Tuning a minibinder against ribosomal protein uS7

The target is uS7, a protein of the small ribosomal subunit, from Akkermansia muciniphila. The binding site consists of a helix near its C-terminus, the aromatic-rich tail that follows, and a short strand from the middle of the chain.

Target sequence: MARRKRVYRKIERRDPRYDSALVGKLISKVMLDGKRSLAERIVYAAIDMANEGTDSIDPLEVITRAIENAKPRVEVKSRRVGGATYQVPLEVDPARSESLAMRWIVNYARNRKGVPMHKALANEIKEAANNQGSSVRKRDDVHKMAQANRAFAHFRW

The starting binder, 88 residues long: MKRKRFRATLTNDRGNSATVEYRRGELILTIRYADNVAVMVRRSPRLSDAAIRRLARATAELLAEIKRDLGDDVPWRYSASISDEDDE

The predicted pose of the binder on its target:
Amino acid sequence: MARRKRVYRKIERRDPRYDSALVGKLISKVMLDGKRSLAERIVYAAIDMANEGTDSIDPLEVITRAIENAKPRVEVKSRRVGGATYQVPLEVDPARSESLAMRWIVNYARNRKGVPMHKALANEIKEAANNQGSSVRKRDDVHKMAQANRAFAHFRW
Amino acid sequence: MKRKRFRATLTNDRGNSATVEYRRGELILTIRYADNVAVMVRRSPRLSDAAIRRLARATAELLAEIKRDLGDDVPWRYSASISDEDDE
Repeated sequence: MARRKRVYRKIERRDPRYDSALVGKLISKVMLDGKRSLAERIVYAAIDMANEGTDSIDPLEVITRAIENAKPRVEVKSRRVGGATYQVPLEVDPARSESLAMRWIVNYARNRKGVPMHKALANEIKEAANNQGSSVRKRDDVHKMAQANRAFAHFRW
Repeated sequence: MKRKRFRATLTNDRGNSATVEYRRGELILTIRYADNVAVMVRRSPRLSDAAIRRLARATAELLAEIKRDLGDDVPWRYSASISDEDDE
């Protein structure tokens, strides 16, 4: 048996319902105060609601598409070089892009007023799966900022 | 000898803006768009009056490109000025 390289970050558990690392990570993003069972119920209810009215037989198709649509491909990061600060467009690696997408989906859902979290999360998932909603707009905004940085970096006169 | 500064701003009624400044050996772009702010800085040598006028024309084109990339459907307002930096 080949020895697995140790990862110095905690590896997220697979979820018990779908045996999915993706869903397990989403549950961890939703979790507050160590209350994993509550986060599981919220996420599963949200996935069930997001699947209502779809004709897909894959219960994870909508959530997977939501996360893929919300993933940024580039971002702008501050860099300090030689005493100057400047913003540099950087490609986002797959683990970070997935984490950012999940974070945005969960945070925008949490910030919806007057809506239970499972319903707010389902709505955000459905919108993102249709390439709409606050998480996709955040991705677009970040991409626009990165494009502007690239234009300015090569600006000549 | 007087130092020159240049500033051009594109803004709209949604509160989004892009500003280019030239001052104190720096060329600075600030974009405010939705909930995001980015500040980008390039070093610049001291520019002659002719070079500042070239910068002003090129900046109008840069800001028009940024406006198209940001994509707001509302009208944008443009302003620009060249001034002296003799007060510190």

Nothing here is measured in a lab: all structures and outcomes are computed. Each design carries one mutation and is ranked against the working design, meaning the best so far. Mutations always refer to the binder.

Does the R43L variant hold onto the target as well as the starting design? No, it is predicted to hold on far less well. R43, on binder strand 4, only grazes target G82, yet with leucine no reliable complex emerges. So light a contact doesn't explain the loss.

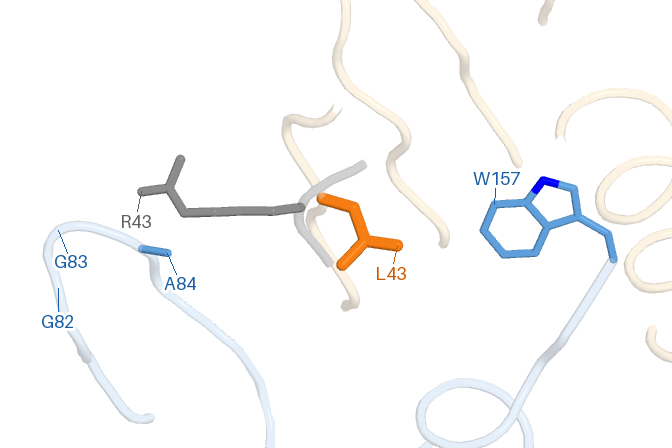
R43L overlaid on the working design near target G82, G83, A84 and W157, with the old side chain gray, the new one orange and target residues blue. Here and below, any dashes link polar atoms that lie close in one sampled model; some don't hold up in repeat predictions, and the text doesn't count them.

Suppose R42L were introduced instead. What would happen to binding? It is predicted to weaken sharply. R42, also on strand 4, lies against target F152 and hydrogen-bonds to the backbone of F152 and F155. A leucine side chain cannot make those bonds, which may be why the variant finds no convincing placement.

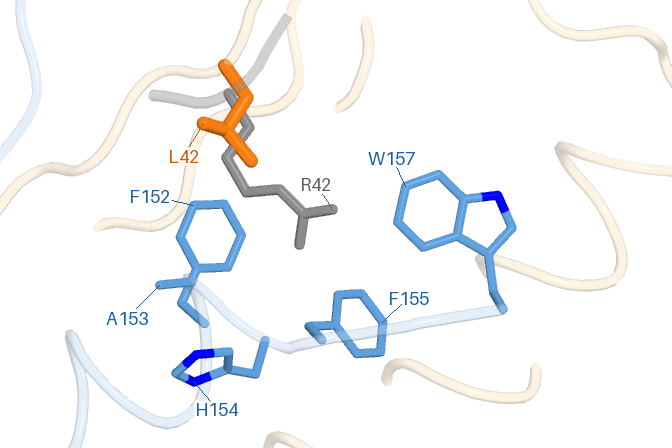
R42L overlaid on the working design near target F152, F155 and W157.

Is binding lost with R54W? No, it is predicted to be preserved. On binder helix 1, R54 just brushes target W157, while tryptophan rests against both R156 and W157. Binder R42 and S44 also gain contact with W157, and A58 loses it. The rearrangement brings no clear advantage and isn't kept.

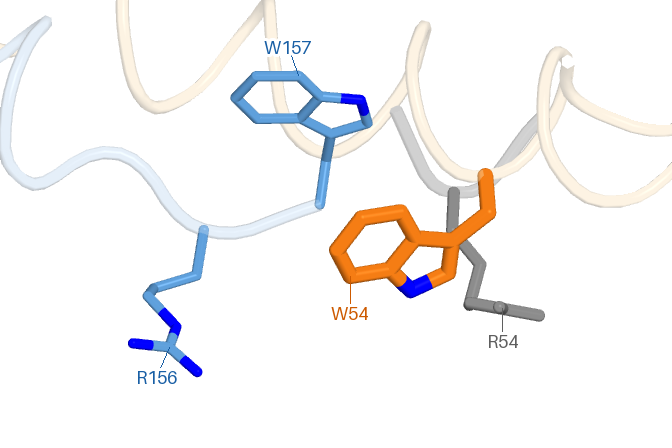
R54W beside target R156 and W157.

Claim: the E65V variant and the working design bind about equally. True or false? False; predicted binding is far worse. E65, on helix 1, has only a glancing contact with target A151, and the variant cannot be placed with confidence. The contacts say little here, though valine's poor fit to helices could contribute.

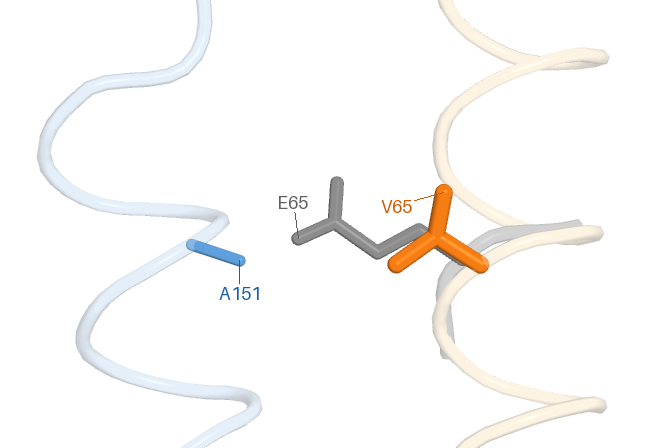
E65V overlaid on the working design near target A151.

Would N36M make this binder worse or better? Much better, by prediction, and it becomes the working design. N36, on strand 4, hydrogen-bonds to target K138 and touches M145. Methionine gives up that bond and lies along D141, V142 and M145, suggesting that this stretch of target helix suits a long nonpolar side chain. Target K138 now forms a salt bridge with binder D35, while binder Y33 shifts its hydrogen bond from target K144 to D141.

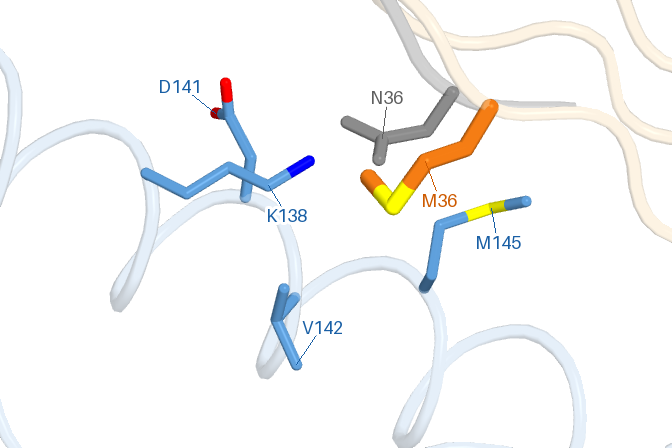
N36M beside target K138, D141, V142 and M145.

With D69I added, does the binder hold on as well as before? Yes, and its predicted grip is better still. D69, on helix 1, contacts target Q147, and isoleucine reaches K144 as well. Both target residues have nonpolar stems beneath their polar tips, which isoleucine probably covers better than aspartate does. D69I joins N36M in the working design.

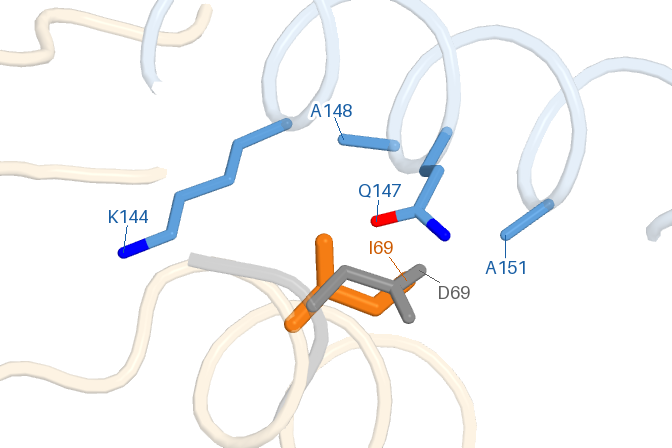
D69I beside target K144, Q147, A148 and A151.

What would happen if I28L were introduced? Binding is expected to fall steeply. I28, on strand 3, hardly reaches target F152, yet its isomer leaves the complex unresolved. The contacts offer no explanation, although the strand may prefer a beta-branched residue.

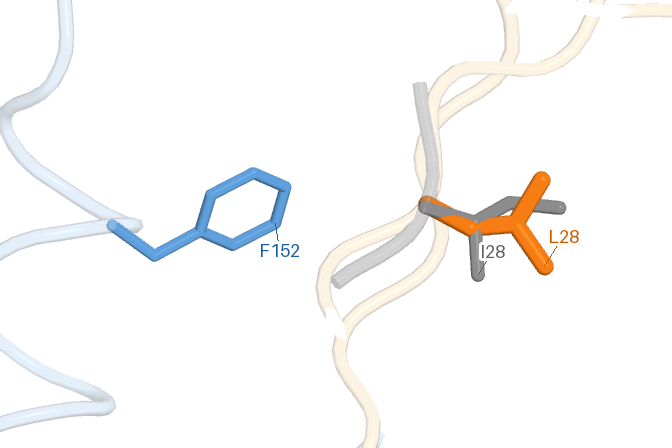
I28L overlaid on the working design near target F152.

Is binding lost with M40S? Yes, predicted binding declines severely, with no dependable bound structure. From strand 4, M40 spans Q87 on the target's strand and N149 and F152 on its helix. Serine is probably too short to bridge them.

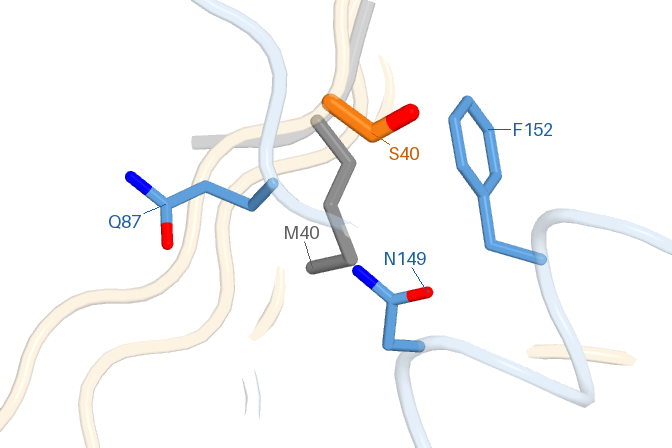
M40S overlaid on the working design near target Q87, N149 and F152.

True or false: the M40L variant binds about as well as the working design? False; it is computed to bind far worse, and its placement is uncertain. Leucine is nonpolar like methionine, but shorter and branched. Fitting among target Q87, N149 and F152 seems to depend on shape as well as greasiness.

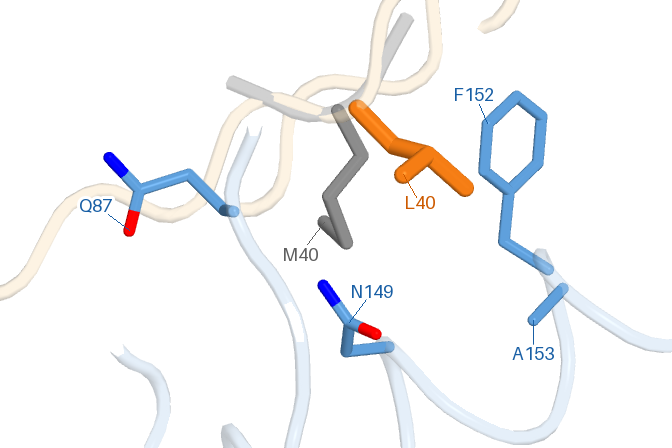
M40L overlaid on the working design near target Q87, N149, F152 and A153.

Hypothetically, would R42F make binding worse or better? Far worse, in the prediction. A ring might seem a natural partner for target F152, but no credible complex forms. Like leucine, phenylalanine cannot replace arginine's hydrogen bonds to the target backbone, so nonpolar bulk appears insufficient here.

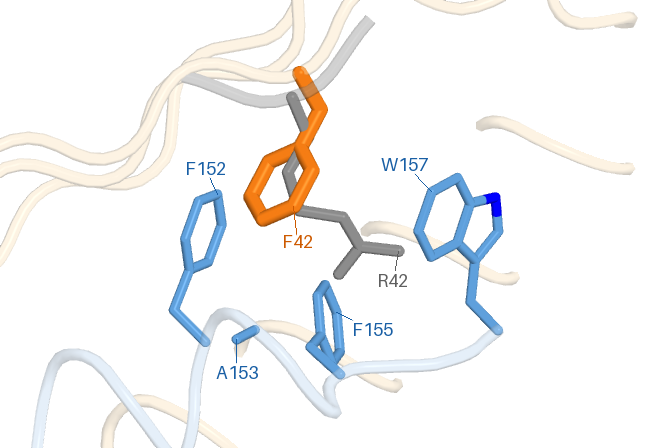
R42F overlaid on the working design near target F152, A153, F155 and W157.

Does the M40E variant hold on as well as the working design? No, its modelled hold is much weaker, with no clear binding position. Glutamate has roughly methionine's reach, but would bring a charge against target F152, where shedding water is probably costly.

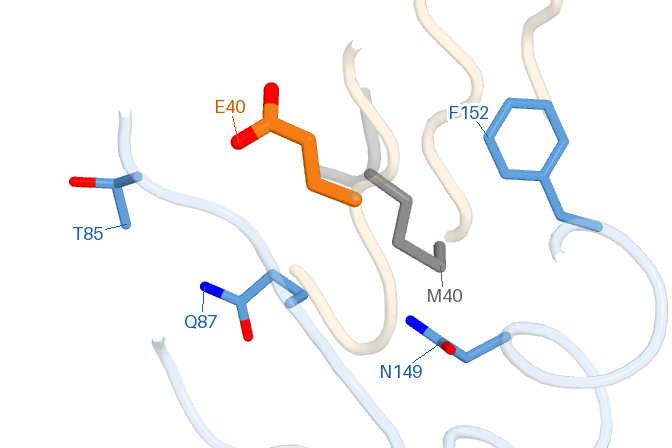
M40E overlaid on the working design near target T85, Q87, N149 and F152.

Suppose the binder carried Y33Q. How would binding respond? It is predicted to drop heavily. Y33, on strand 3, rests against target D141, K144 and M145 and hydrogen-bonds to D141 and K144. Glutamine can form hydrogen bonds too, yet yields no trustworthy complex, which points to the missing ring.

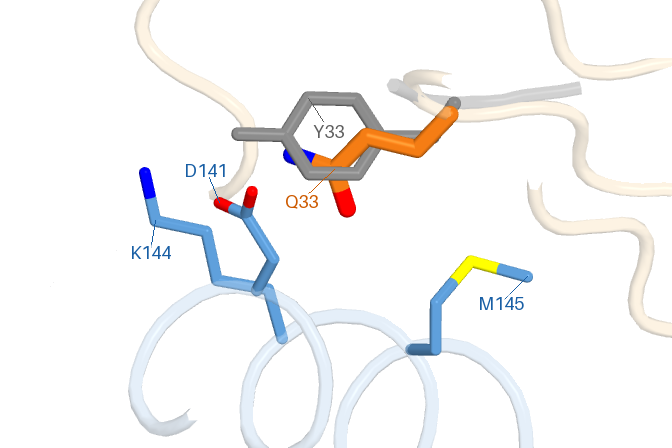
Y33Q overlaid on the working design near target D141, K144 and M145.

Does L55I cost any binding? Yes, a great deal, according to the prediction. L55, on helix 1, nestles against target F155 and W157. Isoleucine branches closer to the backbone and may fit those rings or the binder's helix poorly, but the variant's structure is too uncertain to tell.

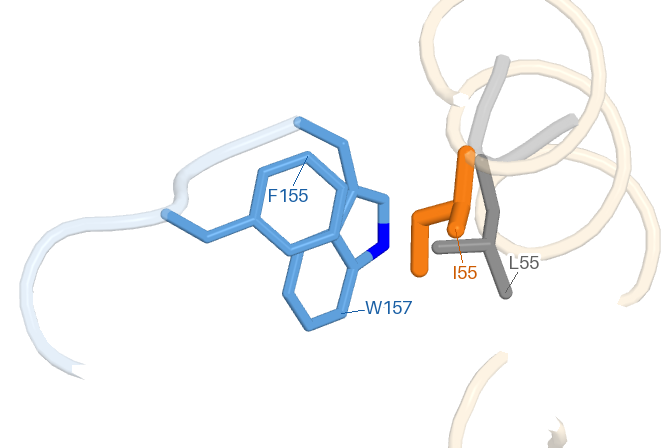
L55I overlaid on the working design near target F155 and W157.

Claim: L29Q leaves binding about where it is. True or false? False; the variant is predicted to bind better. L29, on strand 3, leans on target F152. Glutamine keeps that contact and adds a hydrogen bond to the same residue's backbone, a plausible source of the gain. Nearby, binder I31 picks up target A148 and F152, and the backbone of binder V39 bonds to target Q87, though binder L27 lets go of F152 and F155. L29Q is carried forward.

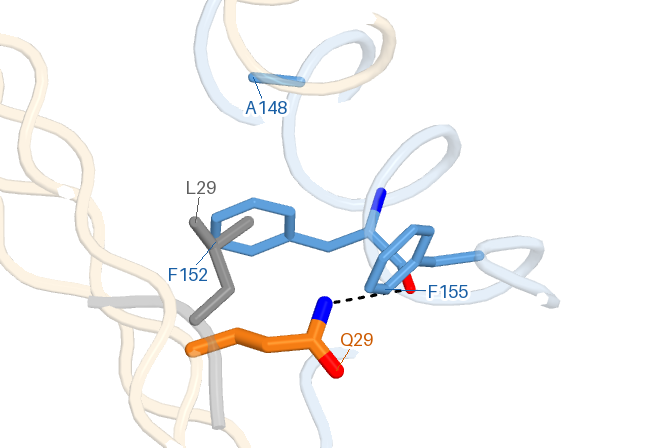
L29Q beside target A148, F152 and F155.

Would L47I make the binder worse or better? Neither, as far as the prediction shows. L47 sits in a loop and only skims target W157, and isoleucine makes no consistent target contact. The position seems peripheral, and the working design keeps leucine.

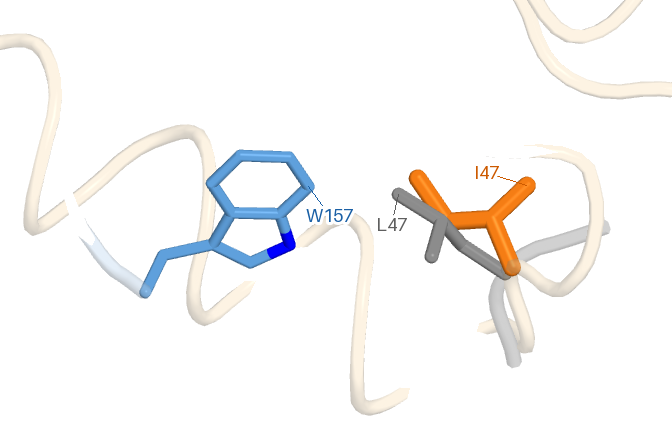
L47I near target W157.

Does the A51V variant hold on as well as before? Yes, it is predicted to do about as well. Alanine and valine alike scarcely reach target W157 from this spot on helix 1, so the extra bulk apparently adds little. The mutation isn't kept.

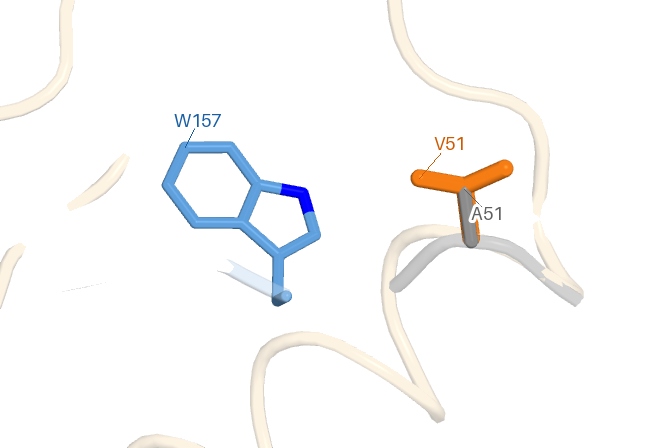
A51V near target W157.

Suppose Y33F were introduced. What would happen? Predicted binding changes little. Phenylalanine loses the hydrogen bond to target D141 but still lies against D141 and K144. Together with Y33Q, this suggests that the ring matters more than the hydroxyl. The working design retains tyrosine.

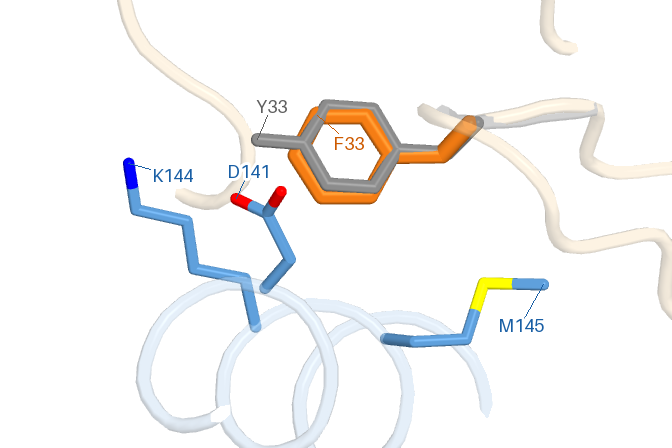
Y33F beside target D141, K144 and M145.

The best design overall is N36M+D69I+L29Q, which has a confidently modelled interface and is predicted to bind far better than the start.

Its sequence: MKRKRFRATLTNDRGNSATVEYRRGELIQTIRYADMVAVMVRRSPRLSDAAIRRLARATAELLAEIKRILGDDVPWRYSASISDEDDE

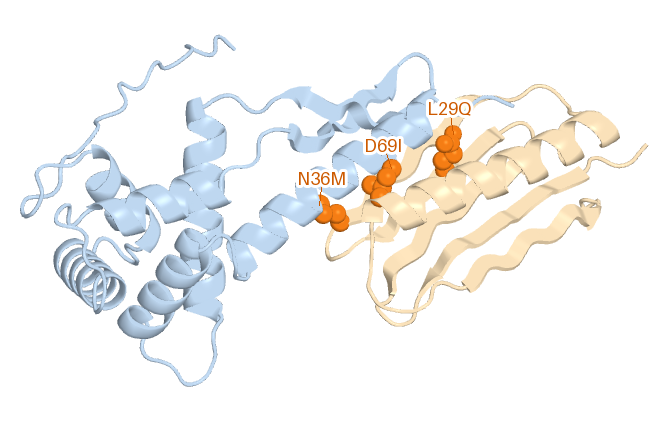
The whole final complex, with the target pale blue, the binder pale orange and binder Q29, M36 and I69 as orange spheres.

So what does uS7 want from a binder? Along the target helix from D141 to A148, the predictions favor nonpolar cover: methionine at binder position 36, isoleucine at 69 and an aromatic ring at 33. Binder D35 supplies a countercharge for target K138 at the edge.

Around target F152, they favor close packing combined with a hydrogen bond to the backbone. Binder I31, L62 and I66 pack against it, glutamine at 29 provides the bond, and a flexible, uncharged methionine at 40 bridges to the target strand, which the backbone of binder V39 and V41 also engages. The target's tail residues F155 and W157 rest on binder L55 and A58.

The predictions disfavor a short, branched or charged residue at 40, loss of the ring at 33 and isoleucine at 55. They prefer arginine to leucine or phenylalanine at 42, although in the final model its backbone bonds are not evident and it sits near the like charge of target R156. Light contact is also no guarantee that a position is free to change: binder positions 47, 51 and 54 tolerate the mutations tried, but the predictions strongly favor keeping I28, R43 and E65 over their tested replacements.